The target is UPF0235 protein ENS97_04660 from Limisphaerales.

Target sequence: MRPTGQASKSQPPLPPFIHSHPEGVLLNIKVQPRASRCGIDGVLGEELKIRVTAPPVDSAANQAVVELLSDYLDCPKNALAILRGQTAKHKVILVRGHSVSEVWNHLKAVL

Starting binder: SGDTPEERRARARARRLIRWAQELAADLDDGSPRIRREARQMHHLLLKGLRRARRVESYSPEEVARMRRFNRMLRRYLREQ

Computed backbone of the complex, before any changes:
Amino acid sequence: MRPTGQASKSQPPLPPFIHSHPEGVLLNIKVQPRASRCGIDGVLGEELKIRVTAPPVDSAANQAVVELLSDYLDCPKNALAILRGQTAKHKVILVRGHSVSEVWNHLKAVL
Amino acid sequence: SGDTPEERRARARARRLIRWAQELAADLDDGSPRIRREARQMHHLLLKGLRRARRVESYSPEEVARMRRFNRMLRRYLREQ
């Protein structure tokens, strides 16, 4: 996607899936369950698409998401919370105690 | 003498990365864009794991050696693509 209207600033615009939050950073993600390997697939619309091997049910997929993000963001699992979408593929994740630039630096290295 | 929570987390991450890298290695001859993306991501994660291993003195030398071998393999694959 090409930047529009906001590209006049000295920094590239942040992708649409990442937002600042008083407690840290919000990530809008879409989860693809039952994948052969876990990983980050890229940006799809306004969401970060991620793959997990866990089935699409309840706590197994959620645990896989938290574990994957903990590894990719190099943060402890207890810094991660699922704020929305506990039972849905579209989830909002809070990354506590980290800045947008810190989280974005980790993610852009793998996108 | 037990490990700190950070040390336990680092070793668990290393074991996961080694397992994932071994599984990915079986598919590297595919050469598809998806496999290349997975290789780039695994290479990045292995580099982070190796940096953490330098800070955690109780790391298994065997695990560090395996991470290094997978990292070299993935770096070579990515250069050839």
């Amino acid at each position: 996607m090409r930047p529009t209207g906001q590209a006049s600033k000295s920094q590239p615009p942040l992708p649409p899936f990442i937002h600042s939050h008083p407690e840290g950073v919000l990530l809008n993600i879409k989860v693809q369950p039952r994948a052969s390997r876990c990983g980050i697939d890229g940006v799809l619309g306004e969401e970060l698409k991620i793959r997990v091997t866990a089935p699409p049910v309840d706590s197994a997929a959620n645990q896989a998401v938290v574990e994957l993000l903990s590894d990719y963001l190099d943060c402890p699992k207890n810094a991660l919370a699922i704020l929305r979408g506990q039972t849905a593929k579209h989830k909002v994740i809070l990354v506590r105690g980290h800045s947008v630039s810190e989280v974005w630096n980790h993610l852009k290295a793998v996108l | 003498s037990g490990d700190t929570p950070e040390e336990r987390r680092a070793r668990a991450r290393a074991r996961r990365l080694i397992r994932w890298a071994q599984e990915l290695a079986a598919d590297l001859d595919d050469g598809s864009p998806r496999i290349r993306r997975e290789a780039r991501q695994m290479h990045h994660l292995l580099l982070k794991g190796l940096r953490r291993a330098r800070r955690v003195e109780s790391y298994s030398p065997e695990e560090v050696a395996r991470m290094r071998r997978f990292n070299r393999m993935l770096r070579r694959y990515l250069r050839e693509q």

All structures and binding effects described here are predicted by computer, and none has been measured in an experiment.

What happens when the starting binder receives R13Y and H44M?

R13, in the binder's first helix, forms salt bridges with target D71 and D74 and a hydrogen bond to the S70 backbone. H44, in the second helix, rests against target A109 and V110. Predicted binding is greatly reduced, and the mutant cannot be placed reliably. Losing the positive charge beside two aspartates is a plausible cause, though either edit could contribute.

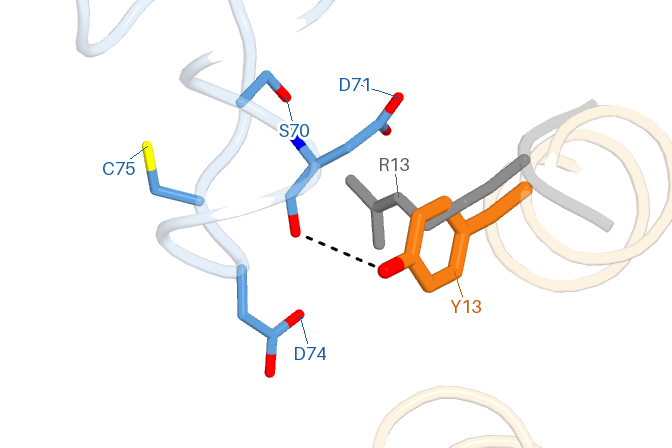
R13Y beside target S70, D71, D74 and C75, with the old side chain gray, the new one orange and target residues blue, as in all close-ups. In every panel, a dashed line is a polar contact in that particular model; some don't hold up in repeat predictions, and the text doesn't count them.

How does the starting binder respond to E23D with K48M?

Binder E23 only grazes target R37, while K48 hydrogen-bonds to target H106 and the Y72 backbone. Predicted binding is improved, and this mutant becomes the template, the best design so far and the base for further edits. The shorter D23 forms a salt bridge with target R37, and M48 trades its hydrogen bonds for nonpolar contact with Y72. Either change could explain the gain.

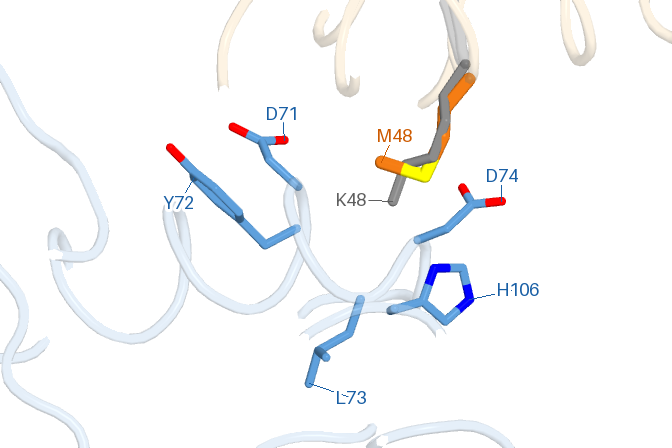
K48M with target D71, Y72, L73, D74 and H106.

What if R13Y is paired with R40Y?

In the template, R13 still engages target S70, D71 and D74, and binder R40 hydrogen-bonds to the backbone of target V110. The predicted effect is strongly negative, with no dependable binding arrangement. Both mutants containing Y13 fare alike, which casts suspicion on that edit without isolating it.

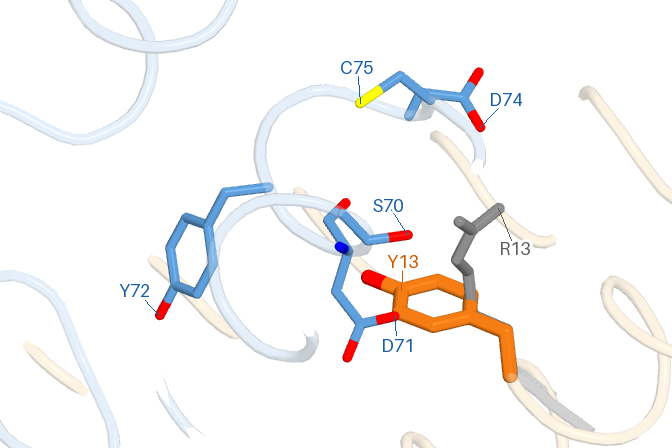
R13Y, overlaid on the template's pose, with target S70, D71, Y72, D74 and C75.

What does S58A do?

S58 lies in a binder loop and has no lasting contact with the target. The edit is predicted to strengthen binding and joins the template. A58 makes no steady contact either, and binder D27 loses some close contact with target R37, so the interface does not explain the gain.

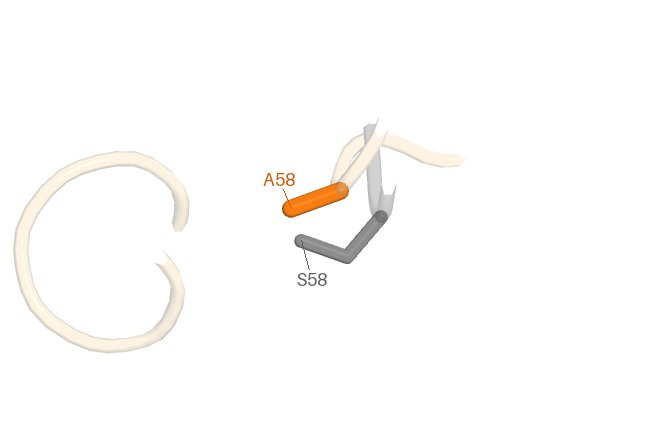
S58A, with no target residue near enough to draw.

How do E38R and R52M fare together?

Both sit in the binder's second helix, where E38 forms a salt bridge with target R37 and R52 forms one with target D74. Predicted binding is much weaker, and the complex becomes uncertain. The edits remove both charge pairs and probably set arginine against arginine, but their shares cannot be separated here.

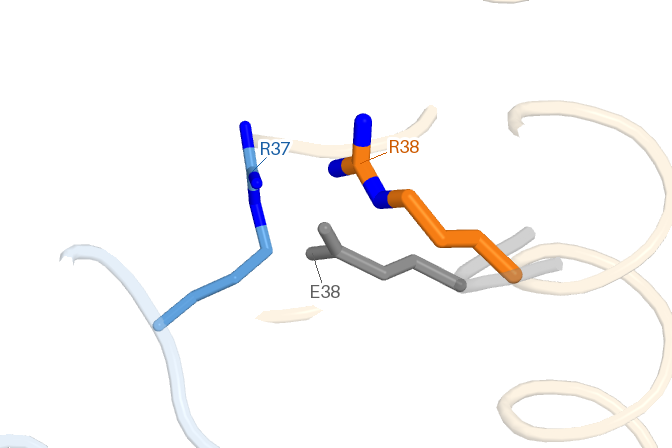
E38R next to target R37.

What comes of D23E, a return to the starting residue?

Binder D23 holds a salt bridge with target R37. Lengthening it is expected to hurt, so the template keeps aspartate. E23 again only brushes the arginine. The charge is the same, which suggests that the shorter side chain positions it better and that E23D contributed to the earlier gain.

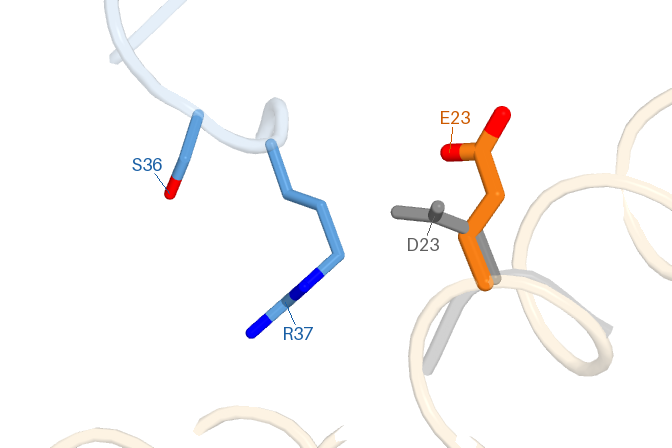
D23E near target S36 and R37.

What about D27E with D29I?

In the binder's first helix, D27 pairs with target R37, while D29 has no steady partner on the target. The pair is predicted to weaken binding greatly. E27 keeps its salt bridge and I29 stays clear of the target, but binder D23 loses its own bridge to that arginine. The longer glutamate may disturb the cluster of acids, although I29 could also affect the binder's fold.

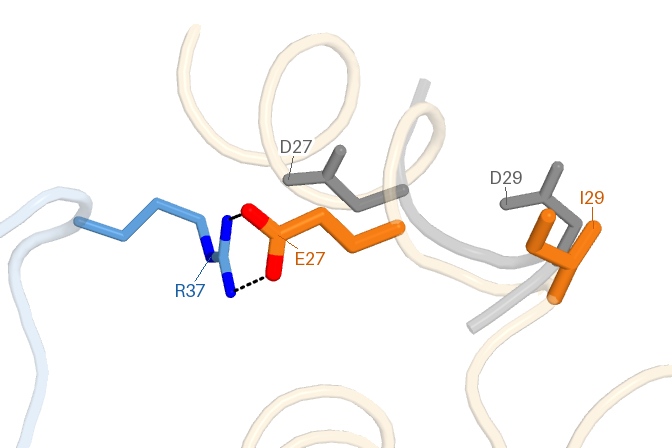
D27E and D29I, with target R37.

What does R13A do on its own?

Binder R13 bridges target D71 and D74 and hydrogen-bonds to S70 and the C75 backbone. Predicted binding is sharply reduced, and no trustworthy pose emerges. Alanine has neither the reach nor the charge for these interactions, so this single edit points to R13 as an anchor.

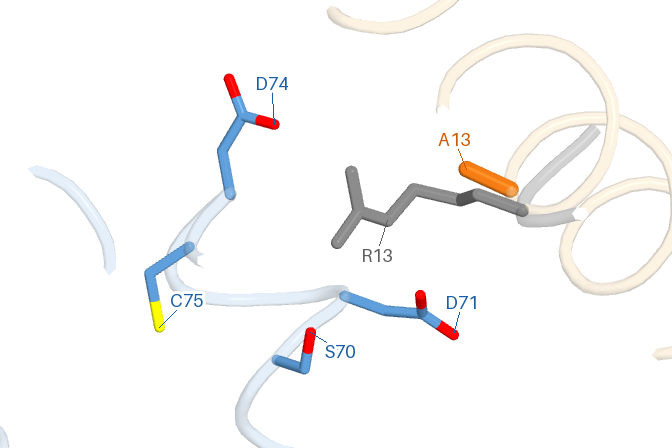
R13A with target S70, D71, D74 and C75.

How does the template take W20R with Y59V?

W20, in the binder's first helix, lies against target C38 and D71, while Y59 is a loop residue with no regular target contact. The predicted effect is positive, and both edits are carried forward. R20 keeps the C38 contact and adds a salt bridge to D71. Binder L45 also reaches D71, while R13 loses its hydrogen bonds to S70. Arginine plausibly suits this acidic patch, but V59, though it has no steady target contact, may share the credit.

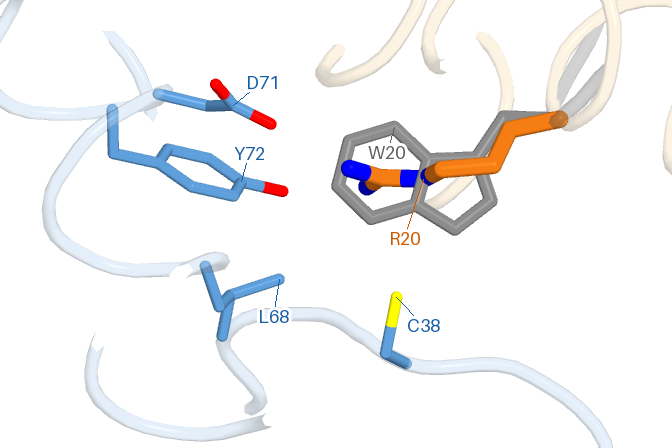
W20R among target C38, L68, D71 and Y72.

What follows from combining D27Q and E38R?

Binder D27 and E38 both form salt bridges with target R37. These edits are expected to hurt badly, and the binder's position can no longer be predicted with confidence. One acid becomes neutral and the other positive, which probably makes the surroundings far less welcoming to the target's arginine.

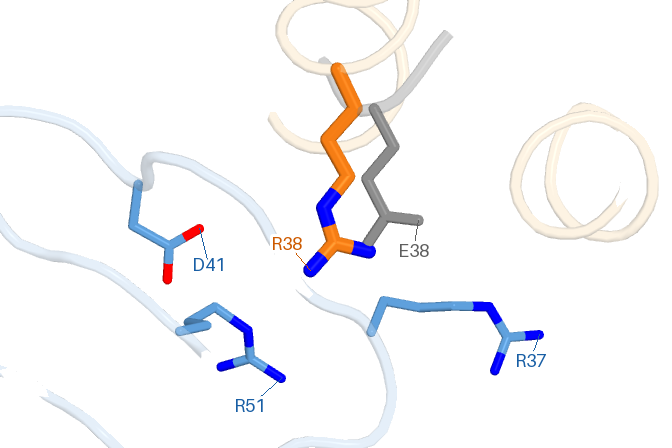
E38R with target R37, D41 and R51.

What is the effect of Q41W?

Q41, in the binder's second helix, nestles against target I40, Y72 and V110, hydrogen-bonding to Y72 and to the backbones of the other two. Predicted binding is far weaker. W41 touches the same residues plus G39 and D41, but of those hydrogen bonds it keeps only the one to V110. Glutamine's amide can both donate and accept hydrogen bonds, and extra bulk apparently cannot replace that.

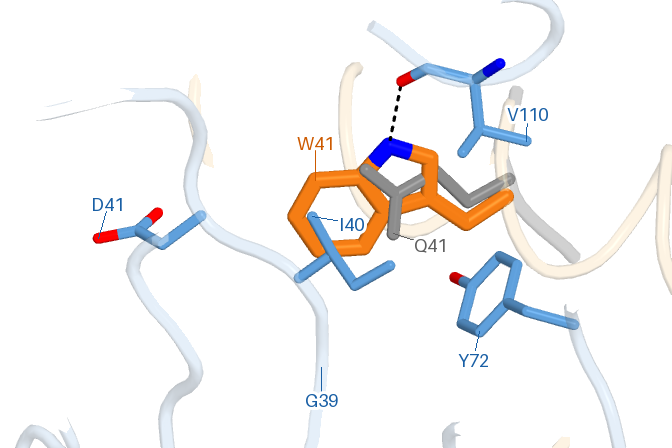
Q41W with target G39, I40, D41, Y72 and V110.

Where do E57R and N71A lead?

Binder E57 is in a loop and binder N71 is in the third helix, and neither has steady contact with the target. Predicted binding is improved, and the template takes both edits. The new residues also stay off the interface, while binder M48 gains contact with target D74 and L45 loses contact with D71. These shifts offer no clear explanation, and neither edit can be credited alone.

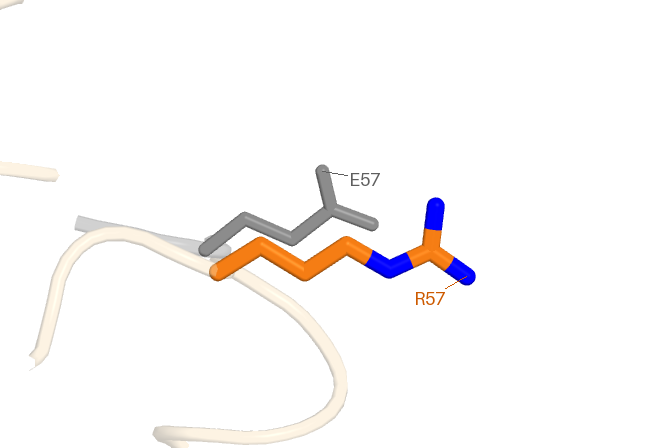
E57R, with no target residue within drawing range.

How does R13Q compare with the template?

Binder R13 now lies against target D71 and D74 and forms salt bridges with both. The edit is predicted to weaken binding. Q13 makes a hydrogen bond to D71, and the complex stays recognizable. A fairly long polar side chain seems to recover part of arginine's role, more than alanine does, but it lacks the charge.

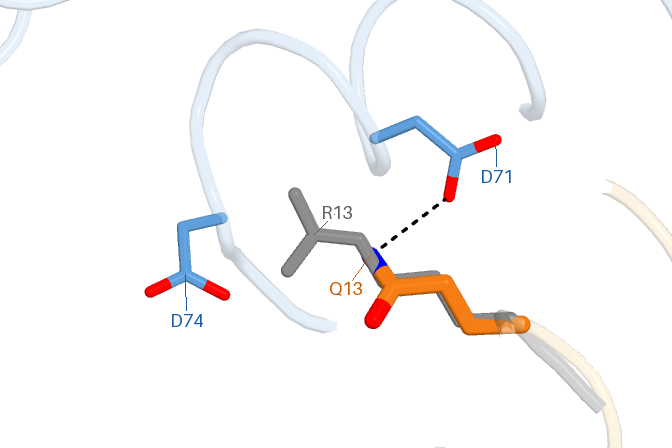
R13Q beside target D71 and D74.

What happens with L24P?

L24, in the binder's first helix, leans on target R37. The predicted effect is strongly negative, leaving no reliable pose. Proline lacks the backbone hydrogen that a helix needs, so it probably distorts the stretch carrying D23 and D27 as well as removing the leucine contact.

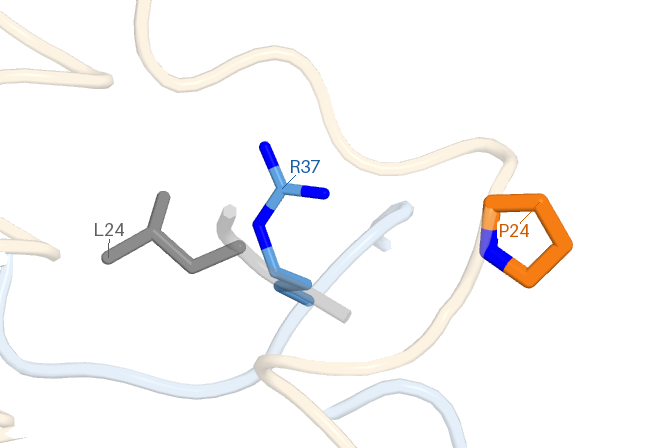
L24P, overlaid on the template's pose, with target R37.

And what of R20I?

Binder R20 touches target C38 and forms a salt bridge with D71. Predicted binding is essentially unchanged, and the template keeps arginine. I20 only skims target R37 and C38, while binder H44 picks up contact with A109. The salt bridge thus appears dispensable, and the earlier gain from W20R with Y59V may have had another source.

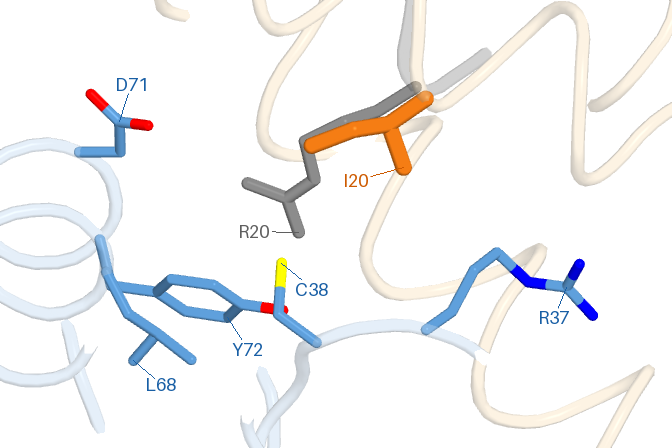
R20I with target R37, C38, L68, D71 and Y72.

What does E38R do as a single edit?

In this template, binder E38 forms salt bridges with both R37 and R51 of the target. Predicted binding is greatly reduced, with no convincing placement of the binder. Repulsion from the two arginines is the likely reason, and this edit could by itself account for both earlier double mutants containing it.

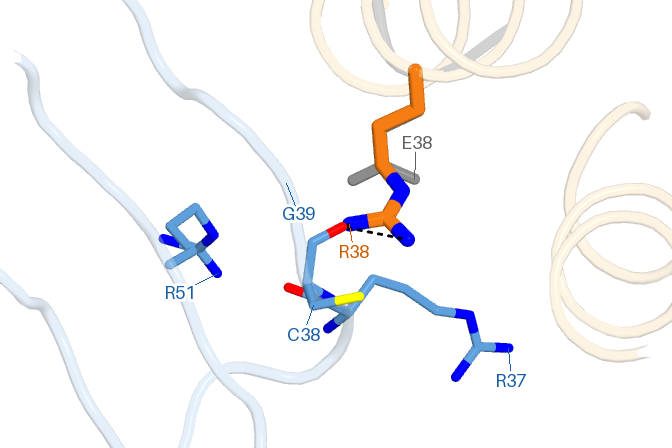
E38R facing target R37, C38, G39 and R51.

How do R13N and L45F act together?

Binder R13 pairs with target D71 and D74, and L45, in the second helix, sits against target Y72. Predicted binding is much weaker. N13 has no steady target contact, and binder R9 loses touch with P76, while F45 contacts D71 as well as Y72. The short, neutral asparagine fits the pattern of losses at position 13, but the larger phenylalanine may add to the cost.

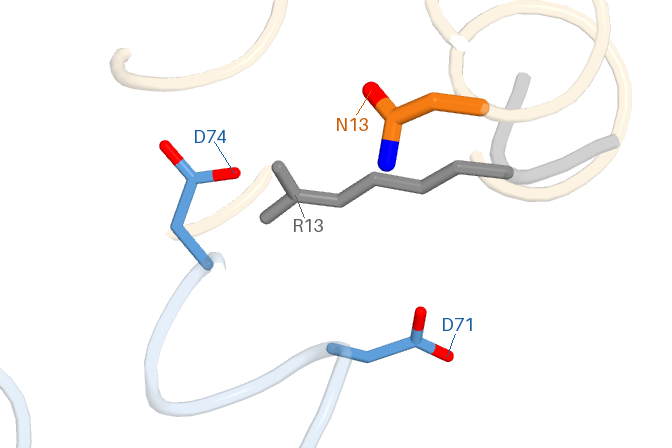
R13N with target D71 and D74.

What does L45I do?

Binder L45 makes nonpolar contact with target Y72. The swap is expected to hurt considerably. I45 still meets Y72, binder L17 and H44 gain target contacts, and D23 loses some contact with target R37. These changes do not readily explain so large a loss. Isoleucine branches closer to the backbone and may fit this helical position less well.

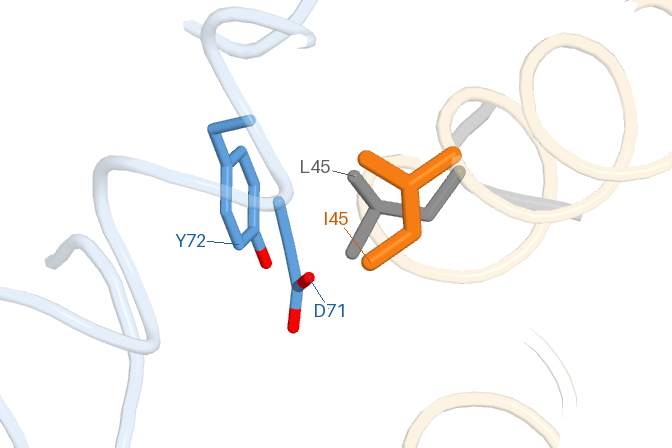
L45I near target D71 and Y72.

The best design overall is the template left by E57R and N71A. Relative to the start, it carries W20R, E23D, K48M, E57R, S58A, Y59V and N71A. Its predicted binding is much stronger, and its interface is modelled with confidence.

Final binder: SGDTPEERRARARARRLIRRAQDLAADLDDGSPRIRREARQMHHLLLMGLRRARRVRAVSPEEVARMRRFARMLRRYLREQ

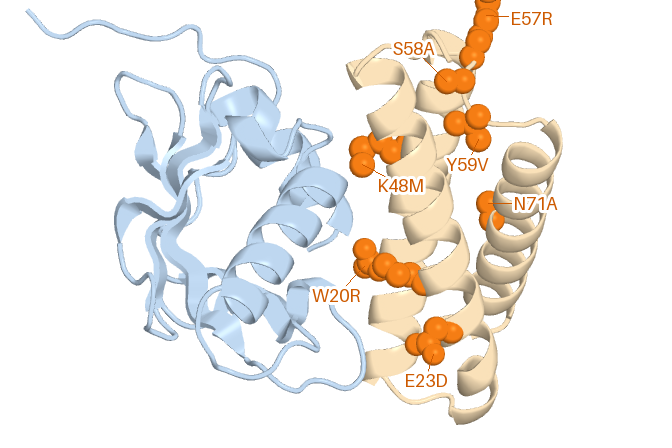
The whole final complex, with the target pale blue, the binder pale orange and side chains that differ from the start as orange spheres.

What does this target want from a binder?

The predictions favor matching two oppositely charged patches. The target's acidic E67, D71 and D74 are met by binder arginines at 13, 16, 20 and 52. R13 has the clearest support, whereas position 20 also accepts isoleucine. The target's basic R37 and R51 call for acids: aspartate at binder positions 23 and 27 for the first, and glutamate at 38 for both.

Around target I40, Y72 and V110, the predictions favor glutamine at 41 for its hydrogen bonds and leucine at 45 for its shape. Methionine at 48 also fits there, though it is never tested alone. Edits at 57 to 59 and 71 accompany predicted gains without a clear structural reason.

The changes to avoid are removing the charge at 13, lengthening the acid at 23, placing proline at 24, reversing the charge at 38, and using tryptophan at 41 or isoleucine at 45.